Client: How does a small protein grip a largely helical surface where greasy aromatic and aliphatic side chains mingle with amides and positive charges? My target is lipopolysaccharide core heptose(II) kinase RfaY from Helicobacter sp. UBA3407.

Target sequence: MLEYIEGECISNIILNDEIKTKIKAKVEELHRHNMVMGDIQTSNFILSHGEIRIIDCSGKYPNAYRKAEDRFNLWNRLGIAPTTTDFYCFLVSYEKFLKQQIRLLKRKILYKINPLHLAK

Starting minibinder, 75 residues: MKKSAEELASELISALEKLASSGSSSIYDLFAKTMEVIMLLTRLIIKLVDDEDDEEEEEEFRKFMKYMKWMMENA

A model of the two together, with the target as the first chain:
Amino acid sequence: MLEYIEGECISNIILNDEIKTKIKAKVEELHRHNMVMGDIQTSNFILSHGEIRIIDCSGKYPNAYRKAEDRFNLWNRLGIAPTTTDFYCFLVSYEKFLKQQIRLLKRKILYKINPLHLAK
Amino acid sequence: MKKSAEELASELISALEKLASSGSSSIYDLFAKTMEVIMLLTRLIIKLVDDEDDEEEEEEFRKFMKYMKWMMENA
Repeated sequence: MLEYIEGECISNIILNDEIKTKIKAKVEELHRHNMVMGDIQTSNFILSHGEIRIIDCSGKYPNAYRKAEDRFNLWNRLGIAPTTTDFYCFLVSYEKFLKQQIRLLKRKILYKINPLHLAK
Repeated sequence: MKKSAEELASELISALEKLASSGSSSIYDLFAKTMEVIMLLTRLIIKLVDDEDDEEEEEEFRKFMKYMKWMMENA
């Protein structure tokens, strides 16, 4: 048993395959207990004595869509392939793709058609 | 590799024809076809407005398609 809780935030370490597998397993454990992480990023995980610990997780009501968002973020932010998939994973992926397209159009085009830069 | 507006338009027409003609083998395939149309339309608009073809857009599309392919194979 760990009497003294101590560890390295994974934002400060190199993520090898072993660590990625442990992170995935921990998020899957959360989902099995009907919880969601919500904010998947390296600062929310600690490596302590070979084990991954979650610092904070979402208080949001868990549902299949939010679990699918956790799986998308594992893939997109940490390079971790999920173990399982469902139709909500496709919906999340499509939503994130659309938001990316909108952001790109705003970044590349908005200044060209914005009348504020023409009104001197 | 950057493409001309004519090349992007040709690819967009082809993608629209695929979306419209044969029916998708699954709902996932339908989503993939619509994503390609949106990607090409985005690139064409940017090319016409800013004379720029954004290689980042194709790279991001490929990431989404890689995830979609994985999901189709594991569903």

Consultant: In general, it must cover nonpolar surface without burying polar groups unpartnered. Every structure and binding effect here is a computed estimate that experiments would have to confirm. I label target residues as such; all others are the binder's. Each variant is built on and compared with the incumbent, the best design so far.

Client: Might Glu52→Leu + Tyr67→Lys be expected to bind more poorly?

Consultant: Yes, far poorer binding is expected. In the starting design, loop residue Glu52 forms a salt bridge with target Lys108, while Tyr67 in helix 3 nestles among target Phe72, Trp75, Pro82 and Ser93. The variant has no reliable placement; losing either the charge pair or the ring could be responsible.

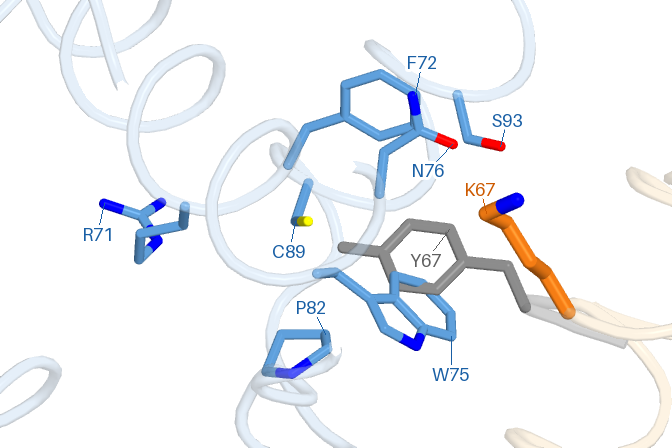
Tyr67→Lys, old side chain gray and new orange, with target residues including Phe72, Trp75 and Pro82 in blue. Dashes in these pictures mark polar contacts in a single prediction; the text goes by what most predictions agree on, which may be fewer bonds.

Client: Tell me whether Glu57→Asp + Met71→Leu gains or loses affinity.

Consultant: It gains predicted affinity and becomes the incumbent. Both helix 3 positions keep their partners: target Gln101 and Leu104 for Asp57, and target Thr85, Cys89 and Phe90 for Leu71. Asp54 now touches target Leu104, and Asn74 adds a backbone hydrogen bond to target Thr85, so the shorter side chains may seat the helix better.

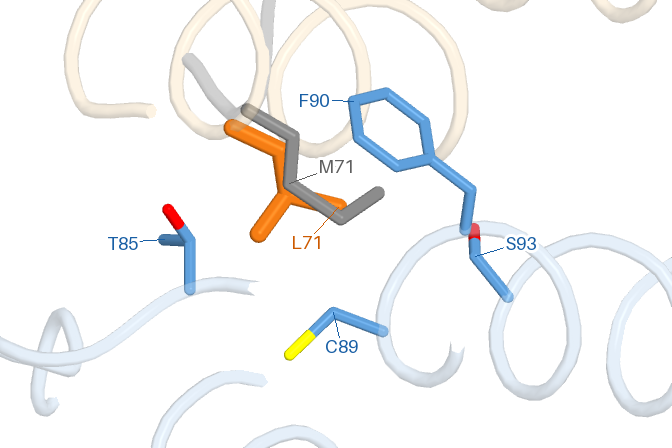
Met71→Leu beside target Thr85, Cys89 and Phe90.

Client: Does Glu52→Pro + Lys63→Trp improve binding?

Consultant: No, predicted binding is much worse, with no dependable bound arrangement. Proline removes the charge that pairs with target Lys108 and constrains the loop. Tryptophan adds bulk in helix 3, where Lys63 only grazes target Trp75 and Asn76. Either could be the cause.

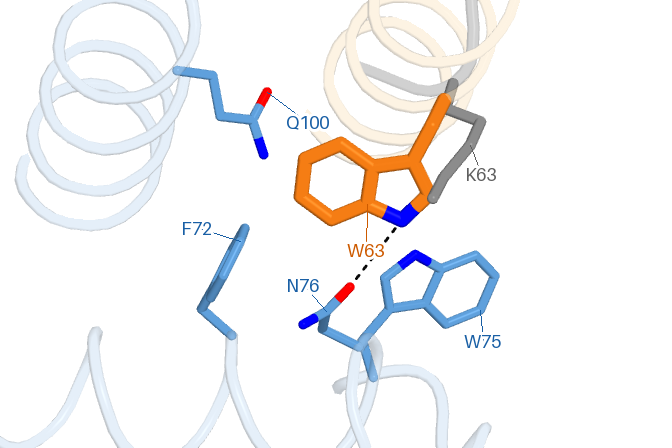
Lys63→Trp near target Trp75 and Asn76.

Client: Does Met35→Val + Asp50→Ala retain less affinity than the incumbent?

Consultant: Yes, it is predicted to retain less. Val35 in helix 2 still meets target Tyr94 and Phe97, but loop residue Ala50 touches target Lys112 without the former salt bridge. Packing also shifts along helix 2, with Phe31 leaving target Leu91. Both the lost charge and the shorter, branched valine may contribute.

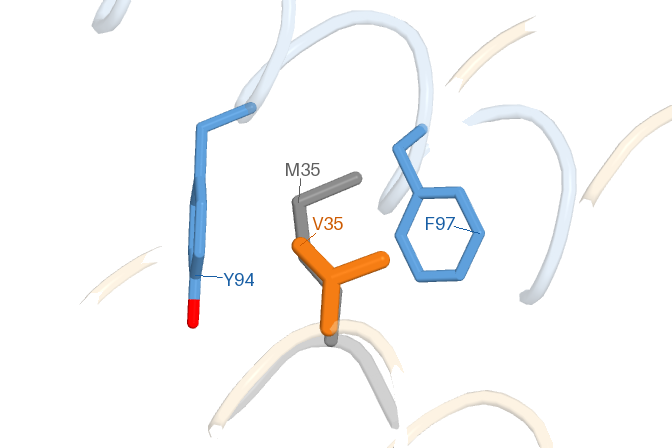
Met35→Val against target Tyr94 and Phe97.

Client: Might Ile38→Glu + Glu52→Leu + Tyr67→Met bind more poorly?

Consultant: Yes, much weaker binding is expected, and its position on the target is uncertain. A carboxylate replaces the helix 2 hydrocarbon lying against target Phe97 and Gln101, the acid facing target Lys108 disappears, and so does the ring beside target Phe72 and Trp75. Their effects cannot be separated.

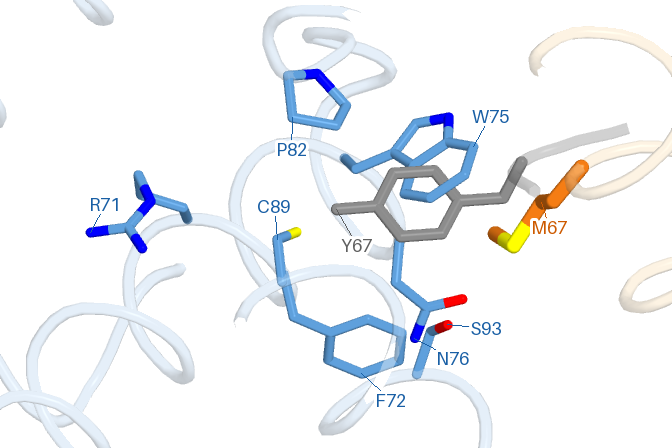
Tyr67→Met among target Phe72, Trp75 and Pro82.

Client: Tell me whether Ile46→Ser gains or loses affinity.

Consultant: It loses predicted affinity. Ile46 in helix 2 spans target Leu104, Leu105 and Lys108, whereas serine reaches only the lysine. Val49 also leaves target Ile109, and the Glu52 salt bridge breaks. A substantial nonpolar side chain seems to anchor this end of the interface.

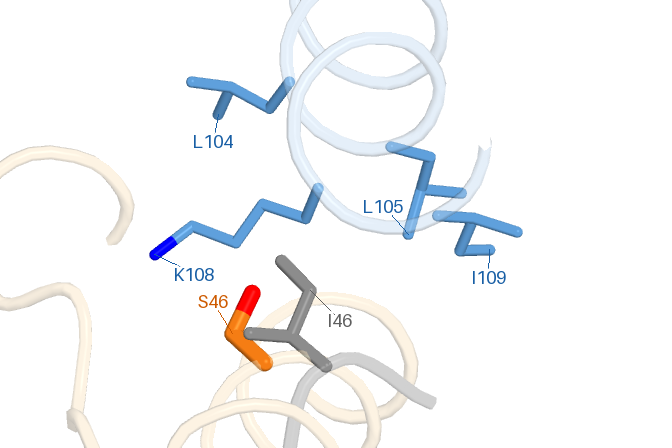
Ile46→Ser facing target Leu104, Leu105 and Lys108.

Client: Does Glu52→Asp + Glu60→Asp improve binding?

Consultant: No, modelled binding is far worse, and no trustworthy complex emerges. Both charges survive, but each side chain loses a methylene. Reach may matter, whether from Glu52 to target Lys108 or from Glu60, in helix 3, to its hydrogen-bond partner, target Gln100.

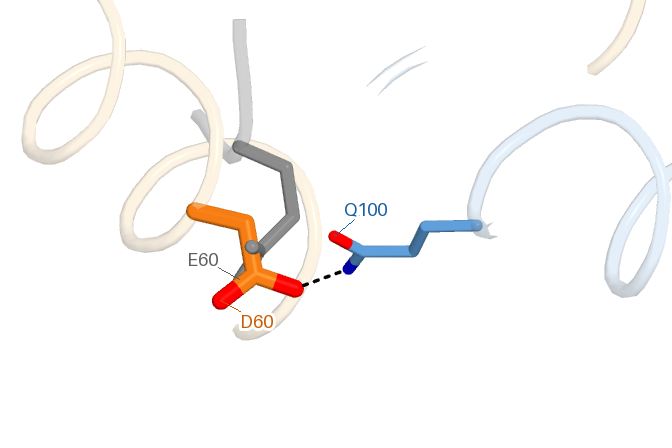
Glu60→Asp beside target Gln100.

Client: Does Phe64→Trp retain less affinity than the incumbent?

Consultant: Yes, far less is predicted. Phe64 in helix 3 rests against target Phe72, Lys96 and Phe97. Tryptophan keeps these and adds target Ser93, but Tyr67 loses target Pro82 and Asp54 loses target Leu104. The larger ring may displace its neighbours, though these modest shifts hardly explain so large a drop.

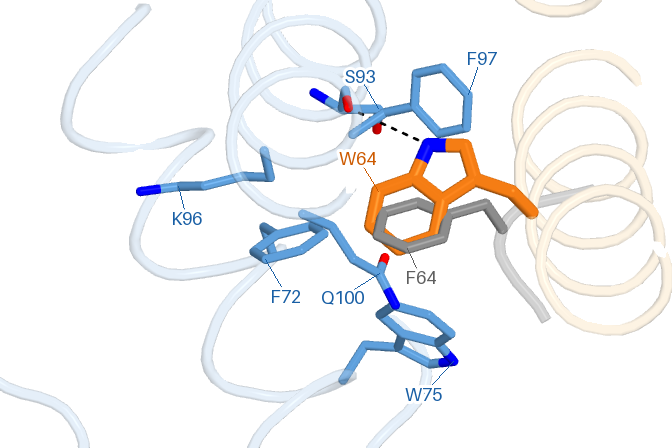
Phe64→Trp among target Phe72, Ser93, Lys96 and Phe97.

Client: Might Leu71→Met be expected to bind more poorly?

Consultant: Yes, poorer binding is expected. Methionine touches the same target Thr85, Cys89 and Phe90, but Asn74 loses its backbone hydrogen bond and Tyr67 leaves target Ser93. This reversal isolates a benefit of Leu71, perhaps because its compact shape lets nearby residues settle.

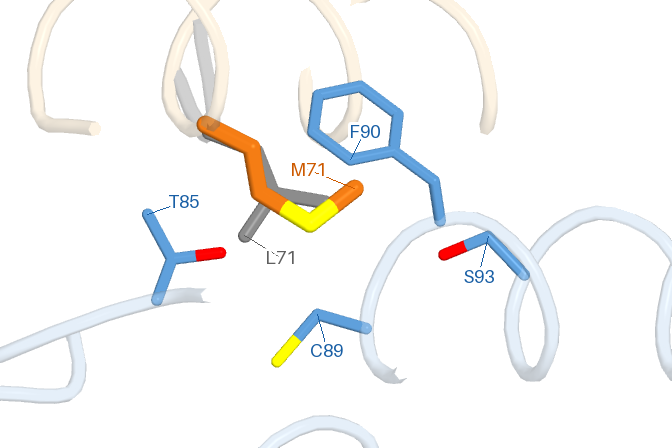
Leu71→Met against target Thr85, Cys89 and Phe90.

Client: Tell me whether Tyr28→Glu + Met39→Ile gains or loses affinity.

Consultant: It loses heavily in the prediction, with no convincing bound position. In helix 2, Tyr28 lies against target Phe90, while Met39 merely brushes target Phe97 and Gln101. Exchanging aromatic packing for a charge seems the likelier cause, although neither mutation appears alone.

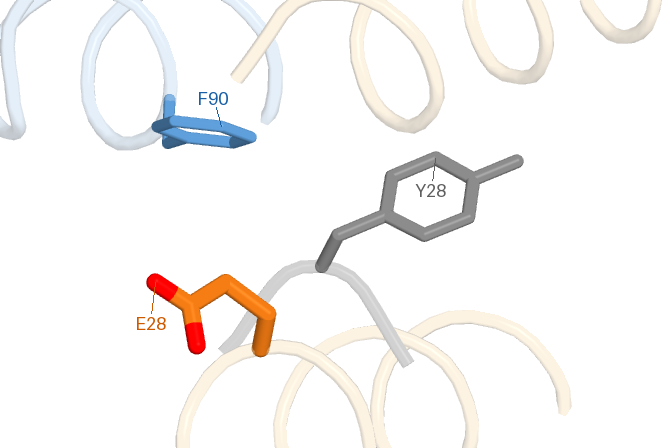
Tyr28→Glu near target Phe90, with the variant overlaid on the earlier design's pose.

Client: Does Ile38→Glu + Ile45→Val improve binding?

Consultant: No, computed binding is far worse, and the docking is again uncertain. Glutamate would bring charge against target Phe97, while valine trims the helix 2 side chain touching target Leu105. Both variants carrying Glu38 fare badly, consistent with a cost for burying charge, but both include other mutations.

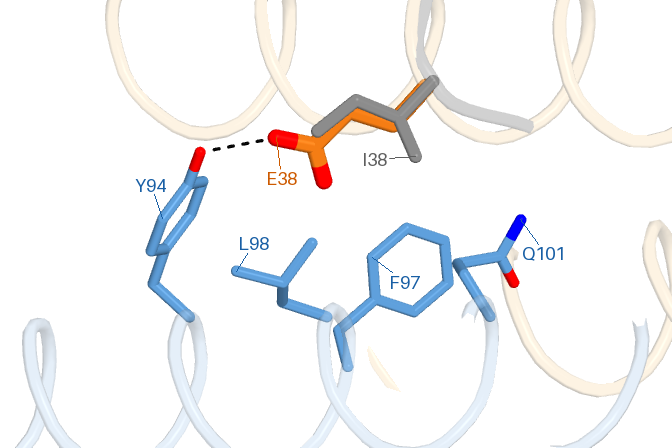
Ile38→Glu near target Phe97, Leu98 and Gln101.

Client: Does Trp70→Phe retain less affinity than the incumbent?

Consultant: No, it is predicted to hold more, and becomes the incumbent. Trp70 in helix 3 covers target Ala81, Pro82 and Thr85; phenylalanine keeps the alanine and proline and meets target Trp75. Ile38 also picks up target Leu98. The smaller ring may fit better between the target's helix and loop.

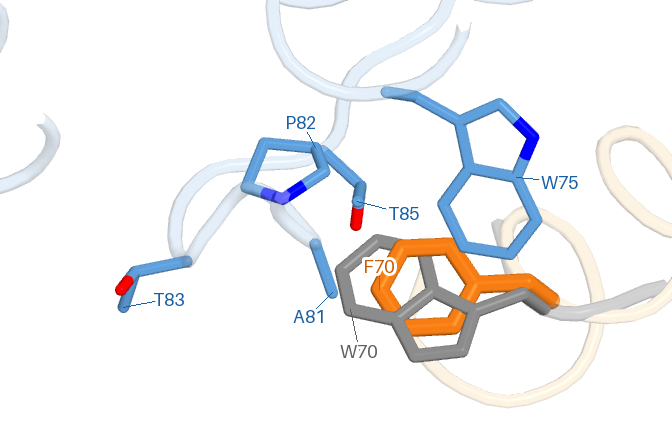
Trp70→Phe beside target Trp75, Ala81, Pro82 and Thr85.

Client: Might Met35→Tyr + Asp50→Tyr bind more poorly?

Consultant: Yes, much poorer binding is expected. Tyr35 adds hydrogen bonds to target Ser93 and Tyr94, and Tyr50 to the backbone of target Lys108. However, the salt bridge with target Lys112 goes, as does Asp57's hydrogen bond to target Gln101. Accommodating the bulky rings may cost more than the new bonds repay.

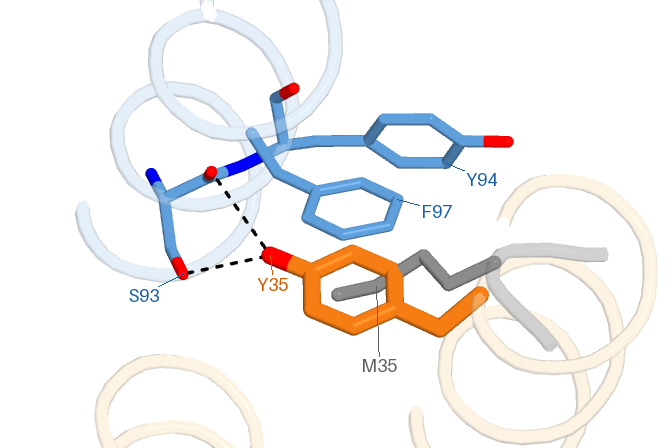
Met35→Tyr against target Ser93, Tyr94 and Phe97.

Client: Tell me whether Phe64→Gln gains or loses affinity.

Consultant: It loses a great deal of predicted affinity. Glutamine keeps target Phe97 and hydrogen-bonds to target Gln100, but gives up target Phe72 and Lys96. Asp57 also loses its bond to target Gln101. In these surroundings, the amide apparently cannot make up for the ring's packing.

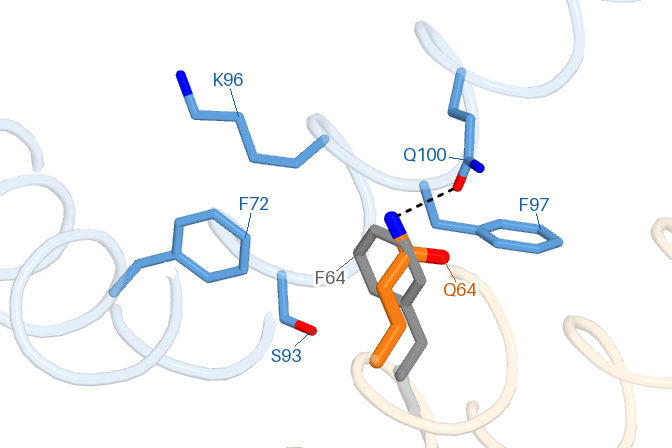
Phe64→Gln among target Phe72, Lys96, Phe97 and Gln100.

Client: Does Phe31→Met + Met68→Phe improve binding?

Consultant: Yes, predicted binding improves, and both mutations join the incumbent. Met31 in helix 2 keeps target Phe90 and Tyr94 while releasing target Phe87 and Leu91. Phe68 in helix 3 keeps target Phe90 and adds target Ser93. Moving the ring between helices may cover this aromatic patch better, but the credit belongs to the pair.

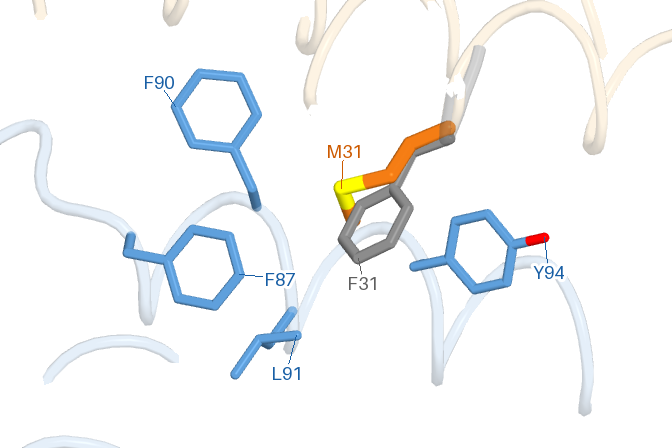
Phe31→Met near target Phe87, Phe90, Leu91 and Tyr94.

Client: Does Met39→Val + Phe64→Gln retain less affinity than the incumbent?

Consultant: Yes, its computed affinity is lower. Val39 now rests on target Phe97, but Gln64 again lacks the ring's contacts with target Phe72 and Lys96, and Thr42 leaves target Leu104. The lost packing probably outweighs the gain.

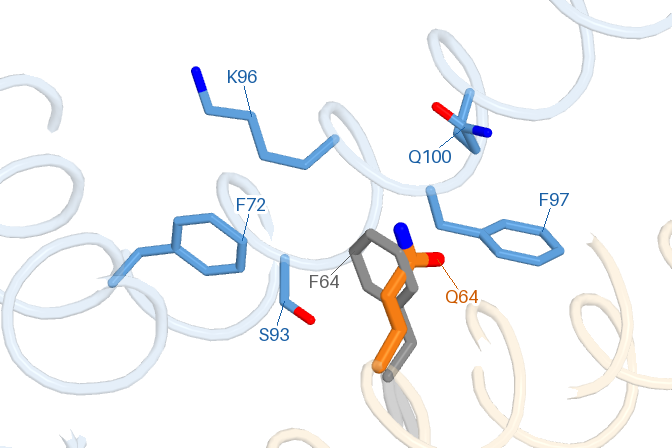
Phe64→Gln facing target Phe72, Lys96 and Phe97.

Client: Might Asp50→Gly + Lys63→Arg + Phe64→Gln bind more poorly?

Consultant: No, it is expected to bind better, and becomes the incumbent. Lys63 has no steady partner, whereas Arg63 hydrogen-bonds to the side chain and backbone of target Asn76 and, through its own backbone, to target Trp75. Gln64 now lies against target Phe72. Gly50 gives up the salt bridge with target Lys112, but target Lys108 gains one with Asp51, plus a hydrogen bond from Glu52's backbone. Arginine's network and a more flexible loop may offset the missing ring; nothing shows that glutamine itself helps.

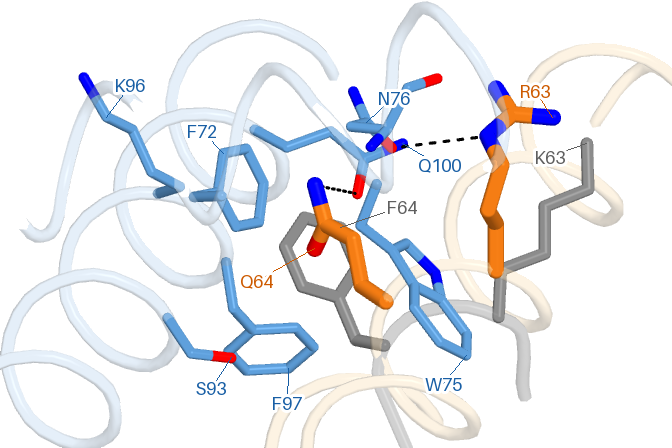
Phe64→Gln + Lys63→Arg beside target Phe72, Trp75 and Asn76.

Client: Tell me whether Tyr67→Phe gains or loses affinity.

Consultant: Its predicted affinity falls sharply. The ring still meets target Phe72, Trp75, Pro82 and Ser93, yet Glu60 and Arg63 each lose a hydrogen bond to target Asn76, and Gln64 leaves target Phe72. The hydroxyl may help organize this region, though its direct contacts do not show how.

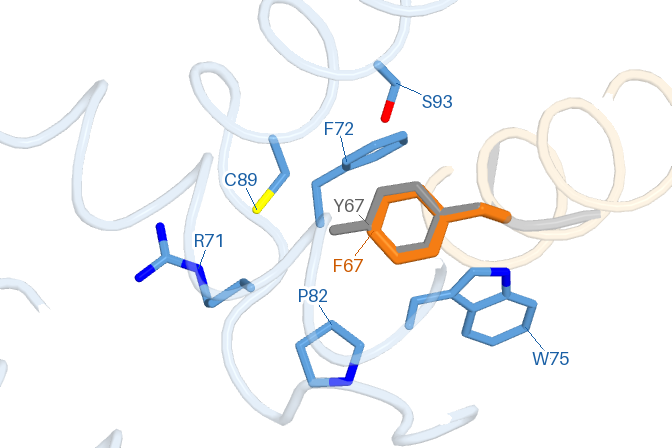
Tyr67→Phe among target Phe72, Trp75, Pro82 and Ser93.

Client: Does Phe68→His + Phe70→Leu improve binding?

Consultant: No, modelled binding is worse. His68 keeps target Phe90 and hydrogen-bonds to target Ser93, while Leu70 keeps target Trp75 and Pro82 but loses target Ala81 and Thr85. Glu60 also loses its bond to target Asn76. Reduced nonpolar coverage may outweigh the new contacts.

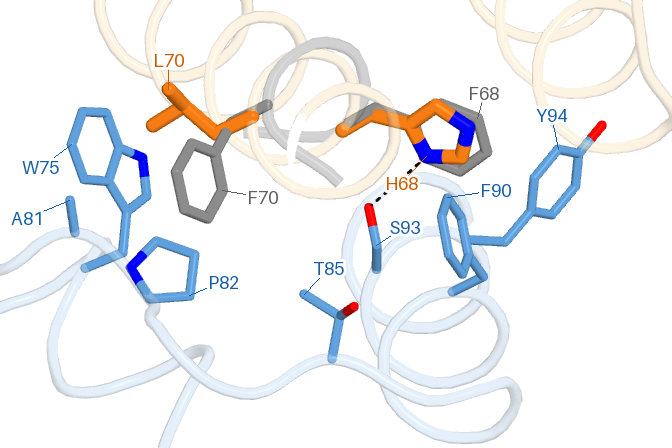
Phe70→Leu + Phe68→His near target Trp75, Pro82, Phe90 and Ser93.

Client: Which design is best overall?

Consultant: The one combining Phe31→Met + Asp50→Gly + Glu57→Asp + Lys63→Arg + Phe64→Gln + Met68→Phe + Trp70→Phe + Met71→Leu. It is predicted to bind far better than the start, with a confidently modelled interface.

Final sequence: MKKSAEELASELISALEKLASSGSSSIYDLMAKTMEVIMLLTRLIIKLVGDEDDEEDEEEFRRQMKYFKFLMENA

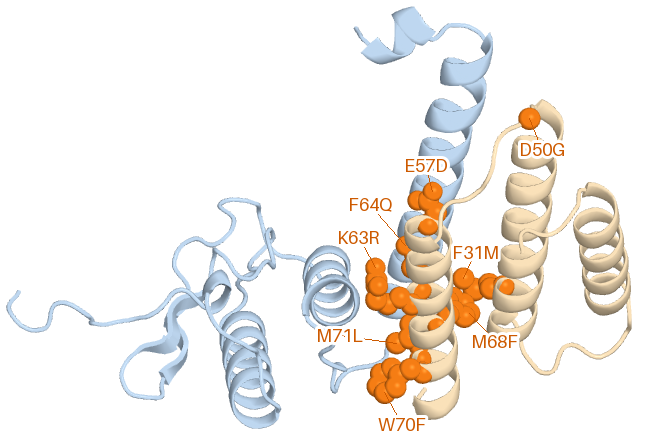
The final complex, target pale blue and binder pale orange, with side chains that differ from the start as orange spheres.

Client: What does this target want from a binder?

Consultant: The predictions favor a nonpolar face spanning two helices. In helix 2, Tyr28, Met31, Met35 and Ile38 cover target Phe90, Tyr94 and Phe97, while Ile45 and Ile46 cover the stretch around target Leu105. In helix 3, they favor Tyr67 with its hydroxyl, phenylalanine at 70, leucine at 71, and Phe68 together with Met31.

Around that face they favor polar partners: loop acids near target Lys108, and Glu60 and Arg63 reaching target Asn76. Glu52 looks worth keeping, although it is never mutated alone. Position 64 favors phenylalanine over tryptophan, with glutamine coming out ahead only alongside Gly50 and Arg63.

They argue against putting charge into the nonpolar face, making Ile46 small and polar, and accepting extra bulk or lost packing merely to gain a hydrogen bond.